# A minibinder against a Companilactobacillus bacteriocin immunity protein

## The starting design

The starting design was an 88-residue minibinder that lay against a largely helical face of a bacteriocin immunity protein from Companilactobacillus. All structures and binding outcomes described here were computed, not measured.

Target sequence: MKLNDNTEAKRILSELYTDINKAKDLDKEDYAKDFVLKTYNLLNKNYSFQYLFGRLRDDRKVQDVLTKLTNGTEYKESIDQFAHNVGYAIN

Starting binder sequence: SSLMSRVLKKILKIFKKSPKKGVKLLKKASEKFKEYGVDYNEFLSTLMKEPSIDNAKLLAGLMKQEYDDEKDEMPDLAKELEEIVKNN

Predicted complex (target, then binder):
């Protein structure tokens, strides 16, 4: 595992943001979009993957959106994998 | 809505009509953010290789979030971007 590899984390967050935008009419979708954008921006600010993705995993409003999203189960699994990763965010 | 939000929406509207023009405007906007220490070069490089409205929306969203968080440190940025759009 590379210490500086944010590529997959950024890809997952980018895809999630796009899929939430396409779904429209989800309750709390604006909240979830803002949360995802904030998480993406924090990847550049030297936070651990456990912290960043743990926040995303543990937010009930985000989880409600993921439950209604077509590929939400896959996103929940990816988020959980990053939250348990003894990883890094590129500064 | 704020000036930054309106300017970024205008850029996205141009992007939908002409991805080449939209990418050029997002590049110019990114250069202005870089003057304030915010670097989007990696994202912009991806957008230039694969110009898509979805990626353009993501970049605009990231810019708006950063501006909203740091606007006191970027007092004229929204107007600078508005001038870039007007002069395209």
């Amino acid at each position: 595992m590379k210490l500086n590899d944010n590529t997959e984390a950024k890809r997952i967050l980018s895809e999630l943001y796009t899929d939430i935008n396409k779904a429209k009419d989800l309750d709390k979708e604006d909240y979830a979009k803002d949360f995802v954008l904030k998480t993406y921006n924090l990847l550049n600010k030297n936070y651990s993957f456990q912290y960043l993705f743990g926040r995303l995993r543990d937010d009930r409003k985000v989880q409600d959106v993921l439950t209604k999203l077509t590929n939400g189960t896959e996103y929940k699994e990816s988020i959980d994998q990053f939250a348990h990763n003894v990883g890094y965010a590129i500064n | 809505s704020s000036l930054m939000s309106r300017v970024l929406k205008k850029i996205l509207k141009i992007f939908k009509k002409s991805p080449k023009k939209g990418v050029k405007l997002l590049k110019k906007a990114s250069e202005k953010f870089k003057e304030y220490g915010v670097d989007y070069n990696e994202f912009l490089s991806t957008l230039m290789k694969e110009p898509s409205i979805d990626n353009a929306k993501l970049l605009a969203g990231l810019m708006k979030q950063e501006y909203d968080d740091e606007k006191d440190e970027m007092p004229d940025l929204a107007k600078e971007l508005e001038e870039i759009v007007k002069n395209n």

Binder helix 4 supplied most of the interface. At its centre, L58 rested on target S14 and Y17, and L62 on target L37 and Y40. Salt bridges flanked these leucines: binder D54 paired with target K22 while touching T18, and binder D69 paired with target K38. From binder helix 3, E42 formed a salt bridge with target K10, and F43 lay against target Y40.

## The contact face of helix 4

Modelling D54L suggested poorer binding than for the starting design, the initial running best. The aspartate had met target T18 and K22, whereas the mutant could not be placed reliably on the target. Leucine cannot pair with a lysine's charge, so this site probably suited the acid better.

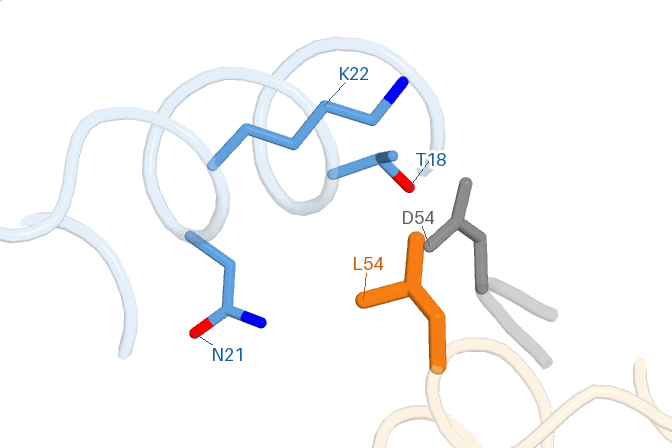
D54L beside target T18, N21 and K22, with the old side chain in gray, the new one in orange and target residues in blue. In every panel, a dashed line is a polar contact in that particular model; the discussion ignores those that don't recur across predictions.

The predicted effect of L58T was to weaken binding. Leucine had covered target S14 and Y17, and with threonine the binder's position became uncertain. A shorter, partly polar side chain may have offered too little surface to the tyrosine ring.

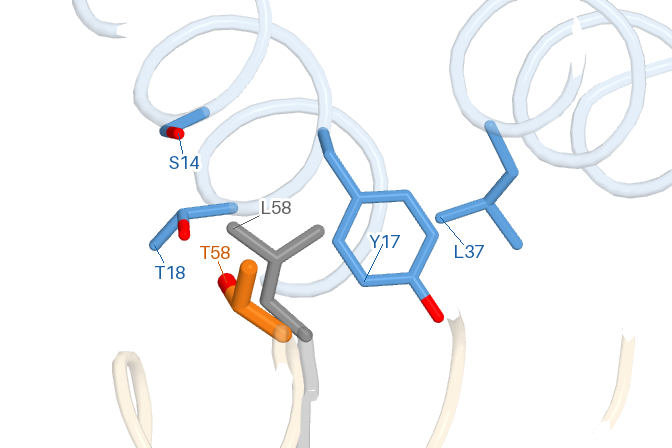
L58T laid onto the earlier design's pose, near target S14, Y17, T18 and L37.

With L62W and D69Q in place, computed binding was weaker than for the running best, and no dependable complex emerged. Tryptophan may have been too bulky where leucine had met target L37 and Y40, while glutamine lacked the charge for a salt bridge with target K38. Either could have caused the loss.

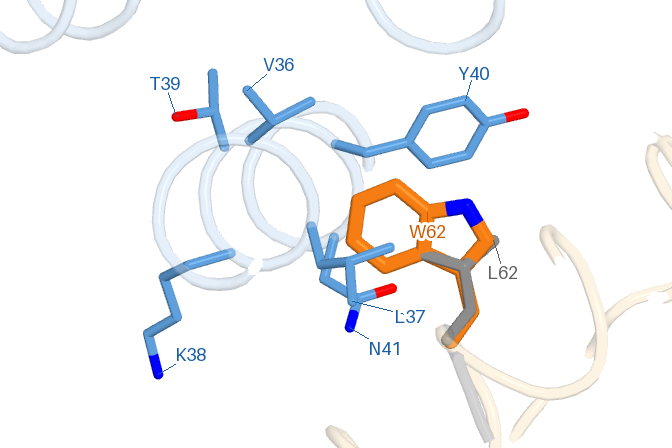
L62W laid onto the earlier design's pose, with target residues V36 through N41.

L58M, compared with the running best, was predicted to enhance affinity greatly. Methionine kept the contacts with target S14 and Y17 and also reached L37 and Y40, suggesting that its longer, flexible chain fitted this hydrophobic patch more fully. Elsewhere, binder Y40 gained a hydrogen bond to target N41, binder L62 settled against that same asparagine, and binder Q65 bonded to the backbone of target D34. This mutant became the running best.

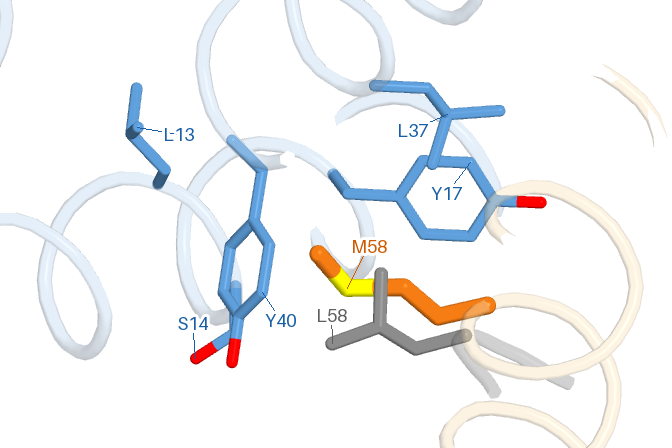
L58M among target L13, S14, Y17, L37 and Y40.

In terms of predicted binding, Q65S left the binder on par with the running best. Glutamine had rested on target L37 and formed hydrogen bonds to the D34 backbone and to K38, whereas serine only grazed L37, K38 and N41. Binder L62 also lost its packing against target N41, and binder D69 its salt bridge with target K38. The contacts did not explain why these losses cost so little, and Q65 was retained.

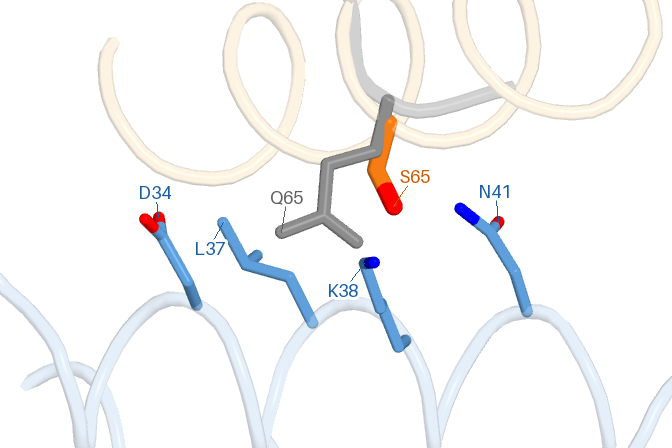
Q65S beside target D34, L37, K38 and N41.

Modelling L62N suggested much poorer binding. Leucine had nestled against target L37, Y40 and N41, with a backbone hydrogen bond to N41, but the mutant had no well-defined placement. Because asparagine is polar and only somewhat smaller, the result pointed to a need for hydrophobic surface here.

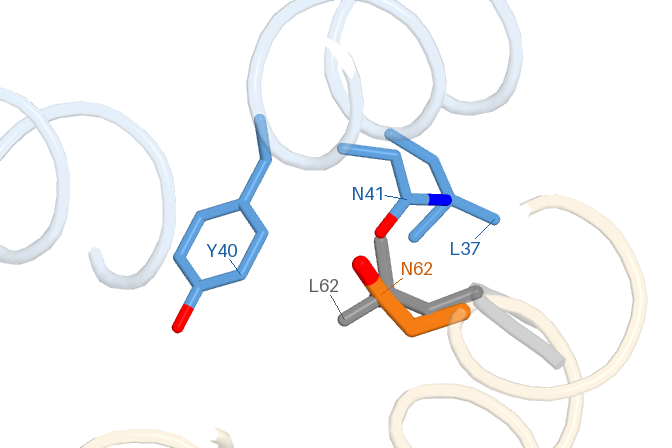
L62N facing target L37, Y40 and N41.

## Helix 3, the adjoining loop and helix 4

The combined effect expected of F43M, Q65I and E66R was to weaken binding sharply. Binder M43 did not hold the contact that phenylalanine had made with target Y40. Binder I65 touched target D34, L37 and K38 without glutamine's hydrogen bonds, and R66 put a positive charge near target K45, where glutamate had formed a salt bridge. Target N41 also lost its hydrogen bond with binder Y40 and its packing with binder L62. Charge repulsion was one plausible cause among several.

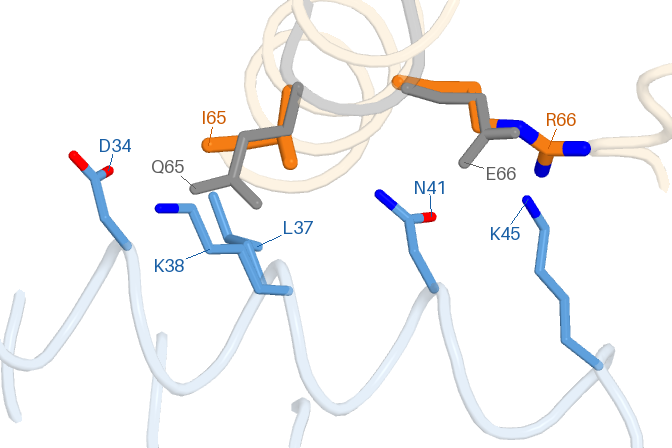
Q65I and E66R near target D34, L37, K38, N41 and K45.

With Y40I, F43L and G61M in the binder, modelled binding was far weaker than for the running best, and the complex was poorly defined. Isoleucine had no hydroxyl to bond with target N41, and leucine removed the aromatic ring that had met target Y40. Methionine may also have crowded target L37, which glycine had only brushed. These effects could not be separated.

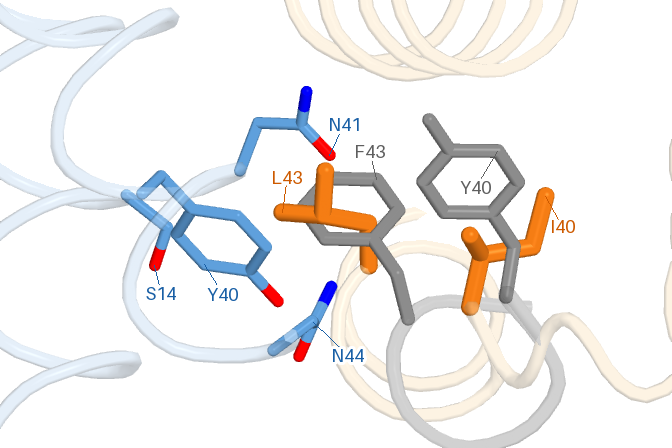
Binder mutations F43L and Y40I near target S14, Y40, N41 and N44.

F43W, M58Y and G61Y together were predicted to reduce affinity greatly relative to the running best. Large rings replaced the phenylalanine on target Y40, the methionine spanning target S14, Y17, L37 and Y40, and the glycine beside target L37. Overfilling of the central patch seemed likely, although there was no reliable bound structure to confirm it.

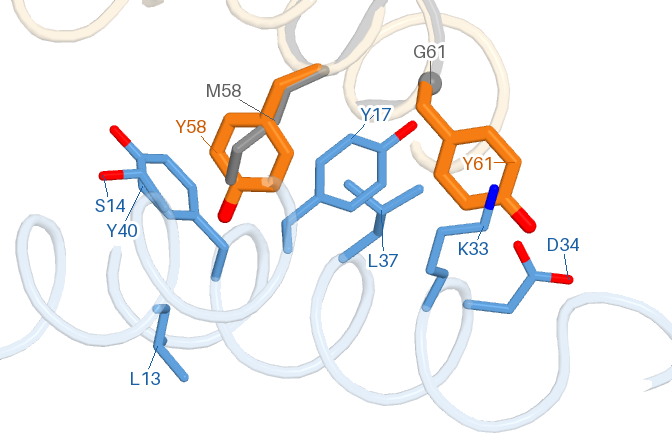
M58Y and G61Y laid onto the earlier design's pose, with target residues including S14, Y17, D34, L37 and Y40.

## The ends and middle of helix 4

For computed binding, D54Q with E70Y made the binder inferior to the running best. In that design, binder D54 touched target T18 and hydrogen-bonded to N21; glutamine kept both contacts and also leaned on target K22. Binder Y70 lay against target K45 in place of glutamate's salt bridge. Removing acids near target lysines may have outweighed the added packing.

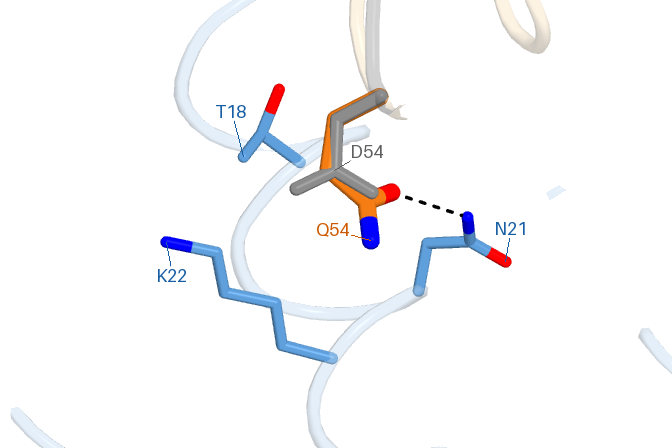
D54Q beside target T18, N21 and K22.

Modelling N55S, L62E and E66L suggested much poorer binding and left the binder without a settled position. Binder N55 had only skimmed target T18. Glutamate at 62 brought a charge to the site against target L37 and Y40, while leucine at 66 removed a salt-bridge partner of target K45. Both looked chemically mismatched, though neither was tested alone.

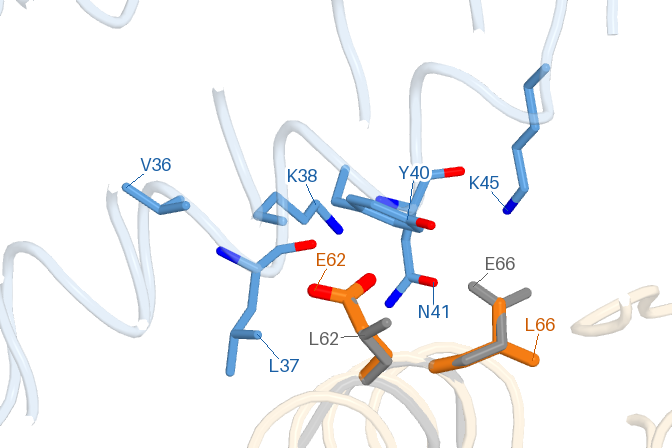
L62E and E66L laid onto the earlier design's pose, with target residues including L37, Y40, N41 and K45.

What Q65Y did to predicted binding was weaken it severely. Tyrosine replaced glutamine's hydrogen bonds with one to target D34 and lay along D34, L37 and K38. However, binder Y40 lost its bond to target N41, and binder D69 its salt bridge with target K38. That bridge had also disappeared in Q65S at little cost, so a wider disturbance by the bulky ring seemed the likelier explanation.

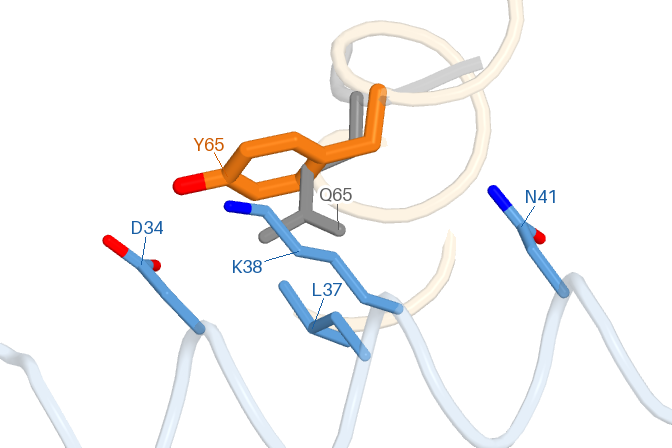
Q65Y beside target D34, L37, K38 and N41.

With Q65V, E66F and D69Q in place, binding was expected to be far weaker than for the running best. The mutations removed side chains that had hydrogen-bonded to the target D34 backbone and paired with target K45 and K38. No trustworthy complex was obtained, possibly because so much polar complementarity was lost at once.

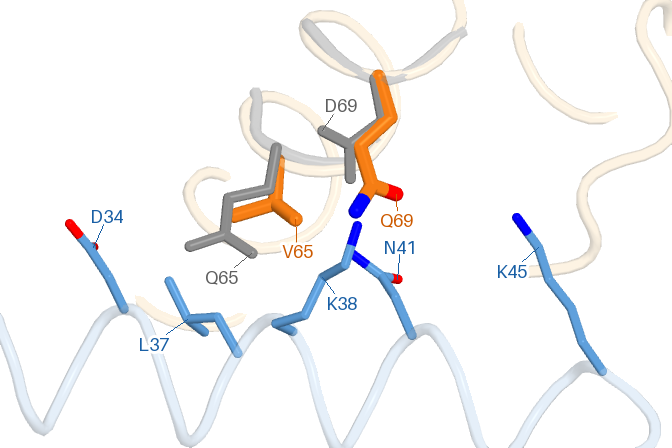
Q65V and D69Q laid onto the earlier design's pose, near target D34, L37, K38, N41 and K45.

K57R, M58Q and L62H, compared with the running best, were predicted to reduce affinity greatly, and the binding geometry was unresolved. Binder K57 had made only glancing contact with target Y17 and N21. The other mutations put polar groups at both central hydrophobic positions, which probably suited target Y17, L37 and Y40 poorly.

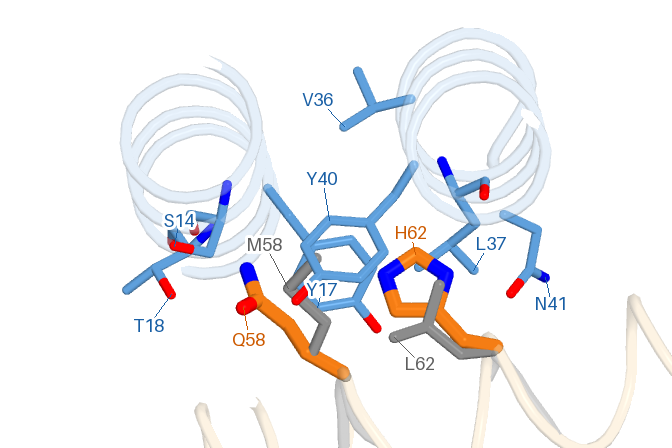
M58Q and L62H laid onto the earlier design's pose, with target residues including S14, Y17, L37, Y40 and N41.

## The rim and centre of the interface

In terms of modelled binding, E42W with N55H made the binder superior to the running best. Binder E42 had formed a hydrogen bond with target T7 and a salt bridge with K10; tryptophan instead spread across target T7, K10, R11 and Y40. Binder H55 lightly touched target S14 and T18, where asparagine had brushed T18. The broader packing may have helped, but neither mutation was isolated. Both were carried forward.

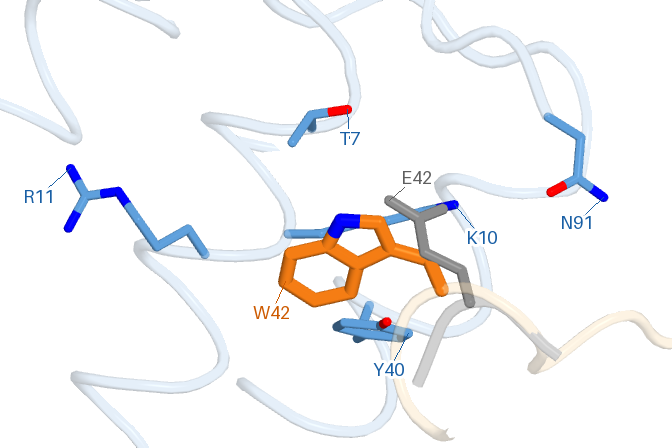
E42W with target T7, K10, R11, Y40 and N91.

Modelling D39H, D54E and M58V suggested much poorer binding than for the new running best, with no convincing placement. Binder D39 had scarcely met target N44, and glutamate at 54 preserved the charge that had paired with target K22, though on a longer chain. Valine probably could not match methionine's reach across target S14, Y17, L37 and Y40, but its share of the loss was unknown.

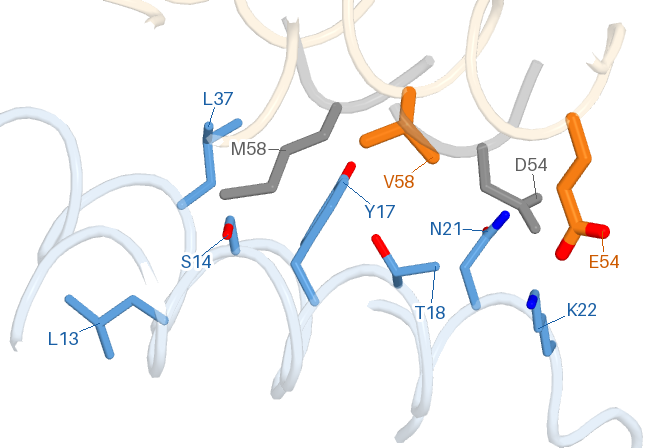
M58V and D54E with target residues including S14, Y17, T18, K22 and L37.

The predicted effect of W42E, F43E and Q65S was to strengthen binding. The restored binder E42 exchanged tryptophan's packing for a salt bridge with target K10. Binder E43 still lay against target Y40, as phenylalanine had, but added a hydrogen bond to it and a salt bridge with K10. Binder S65 hydrogen-bonded to target D34 and touched L37, giving up glutamine's contacts with K38. Since Q65S alone had been neutral in an earlier background, the paired glutamates were a plausible, though unproven, source of the gain. All three mutations were kept.

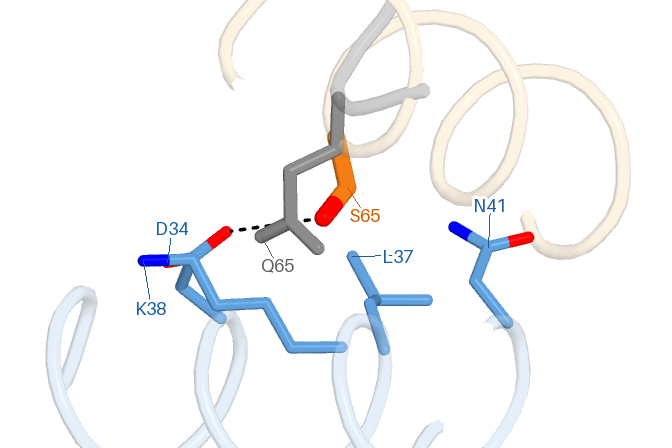
Q65S near target D34, L37, K38 and N41.

## The final interface

This last mutant was the best overall. It differed from the start by F43E, N55H, L58M and Q65S, had a confidently modelled interface, and was predicted to bind far better.

Final binder sequence: SSLMSRVLKKILKIFKKSPKKGVKLLKKASEKFKEYGVDYNEELSTLMKEPSIDHAKMLAGLMKSEYDDEKDEMPDLAKELEEIVKNN

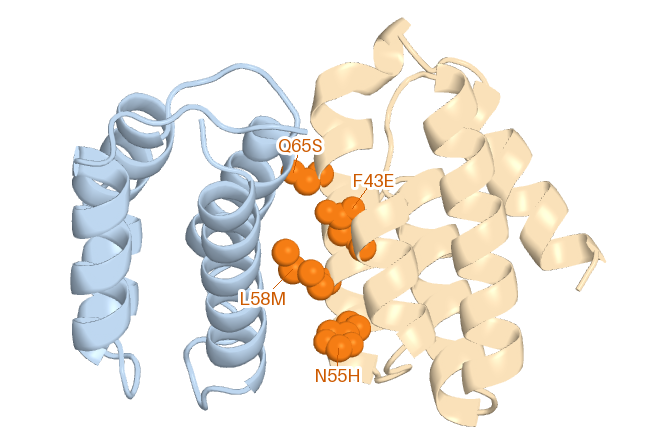
The whole final complex, with the target in pale blue, the binder in pale orange and side chains that differ from the start as orange spheres.

The predictions favored a centre of medium-sized hydrophobic side chains at binder positions 58 and 62, facing target Y17, L37 and Y40. Methionine at 58 gave the only gain traceable to a single mutation, and every mutant that replaced L62 fared worse. Short, polar or aromatic replacements at these positions were disfavored, as were large residues at binder G61, although much of that evidence came from combined mutations.

Around this centre, the predictions favored acids facing the target's lysines: binder E42 and E43 at K10, D54 at K22, E66 at K45 and D69 at K38. Tryptophan was also accommodated at 42, and the best design kept the hydrogen bond from binder Y40 to target N41. Position 65 suited serine or glutamine, polar side chains able to bond with target D34. The changes to avoid, on these predictions, were a bulky ring at 65, leucine in place of the acid at 54 and, less certainly, a positive charge facing target K45.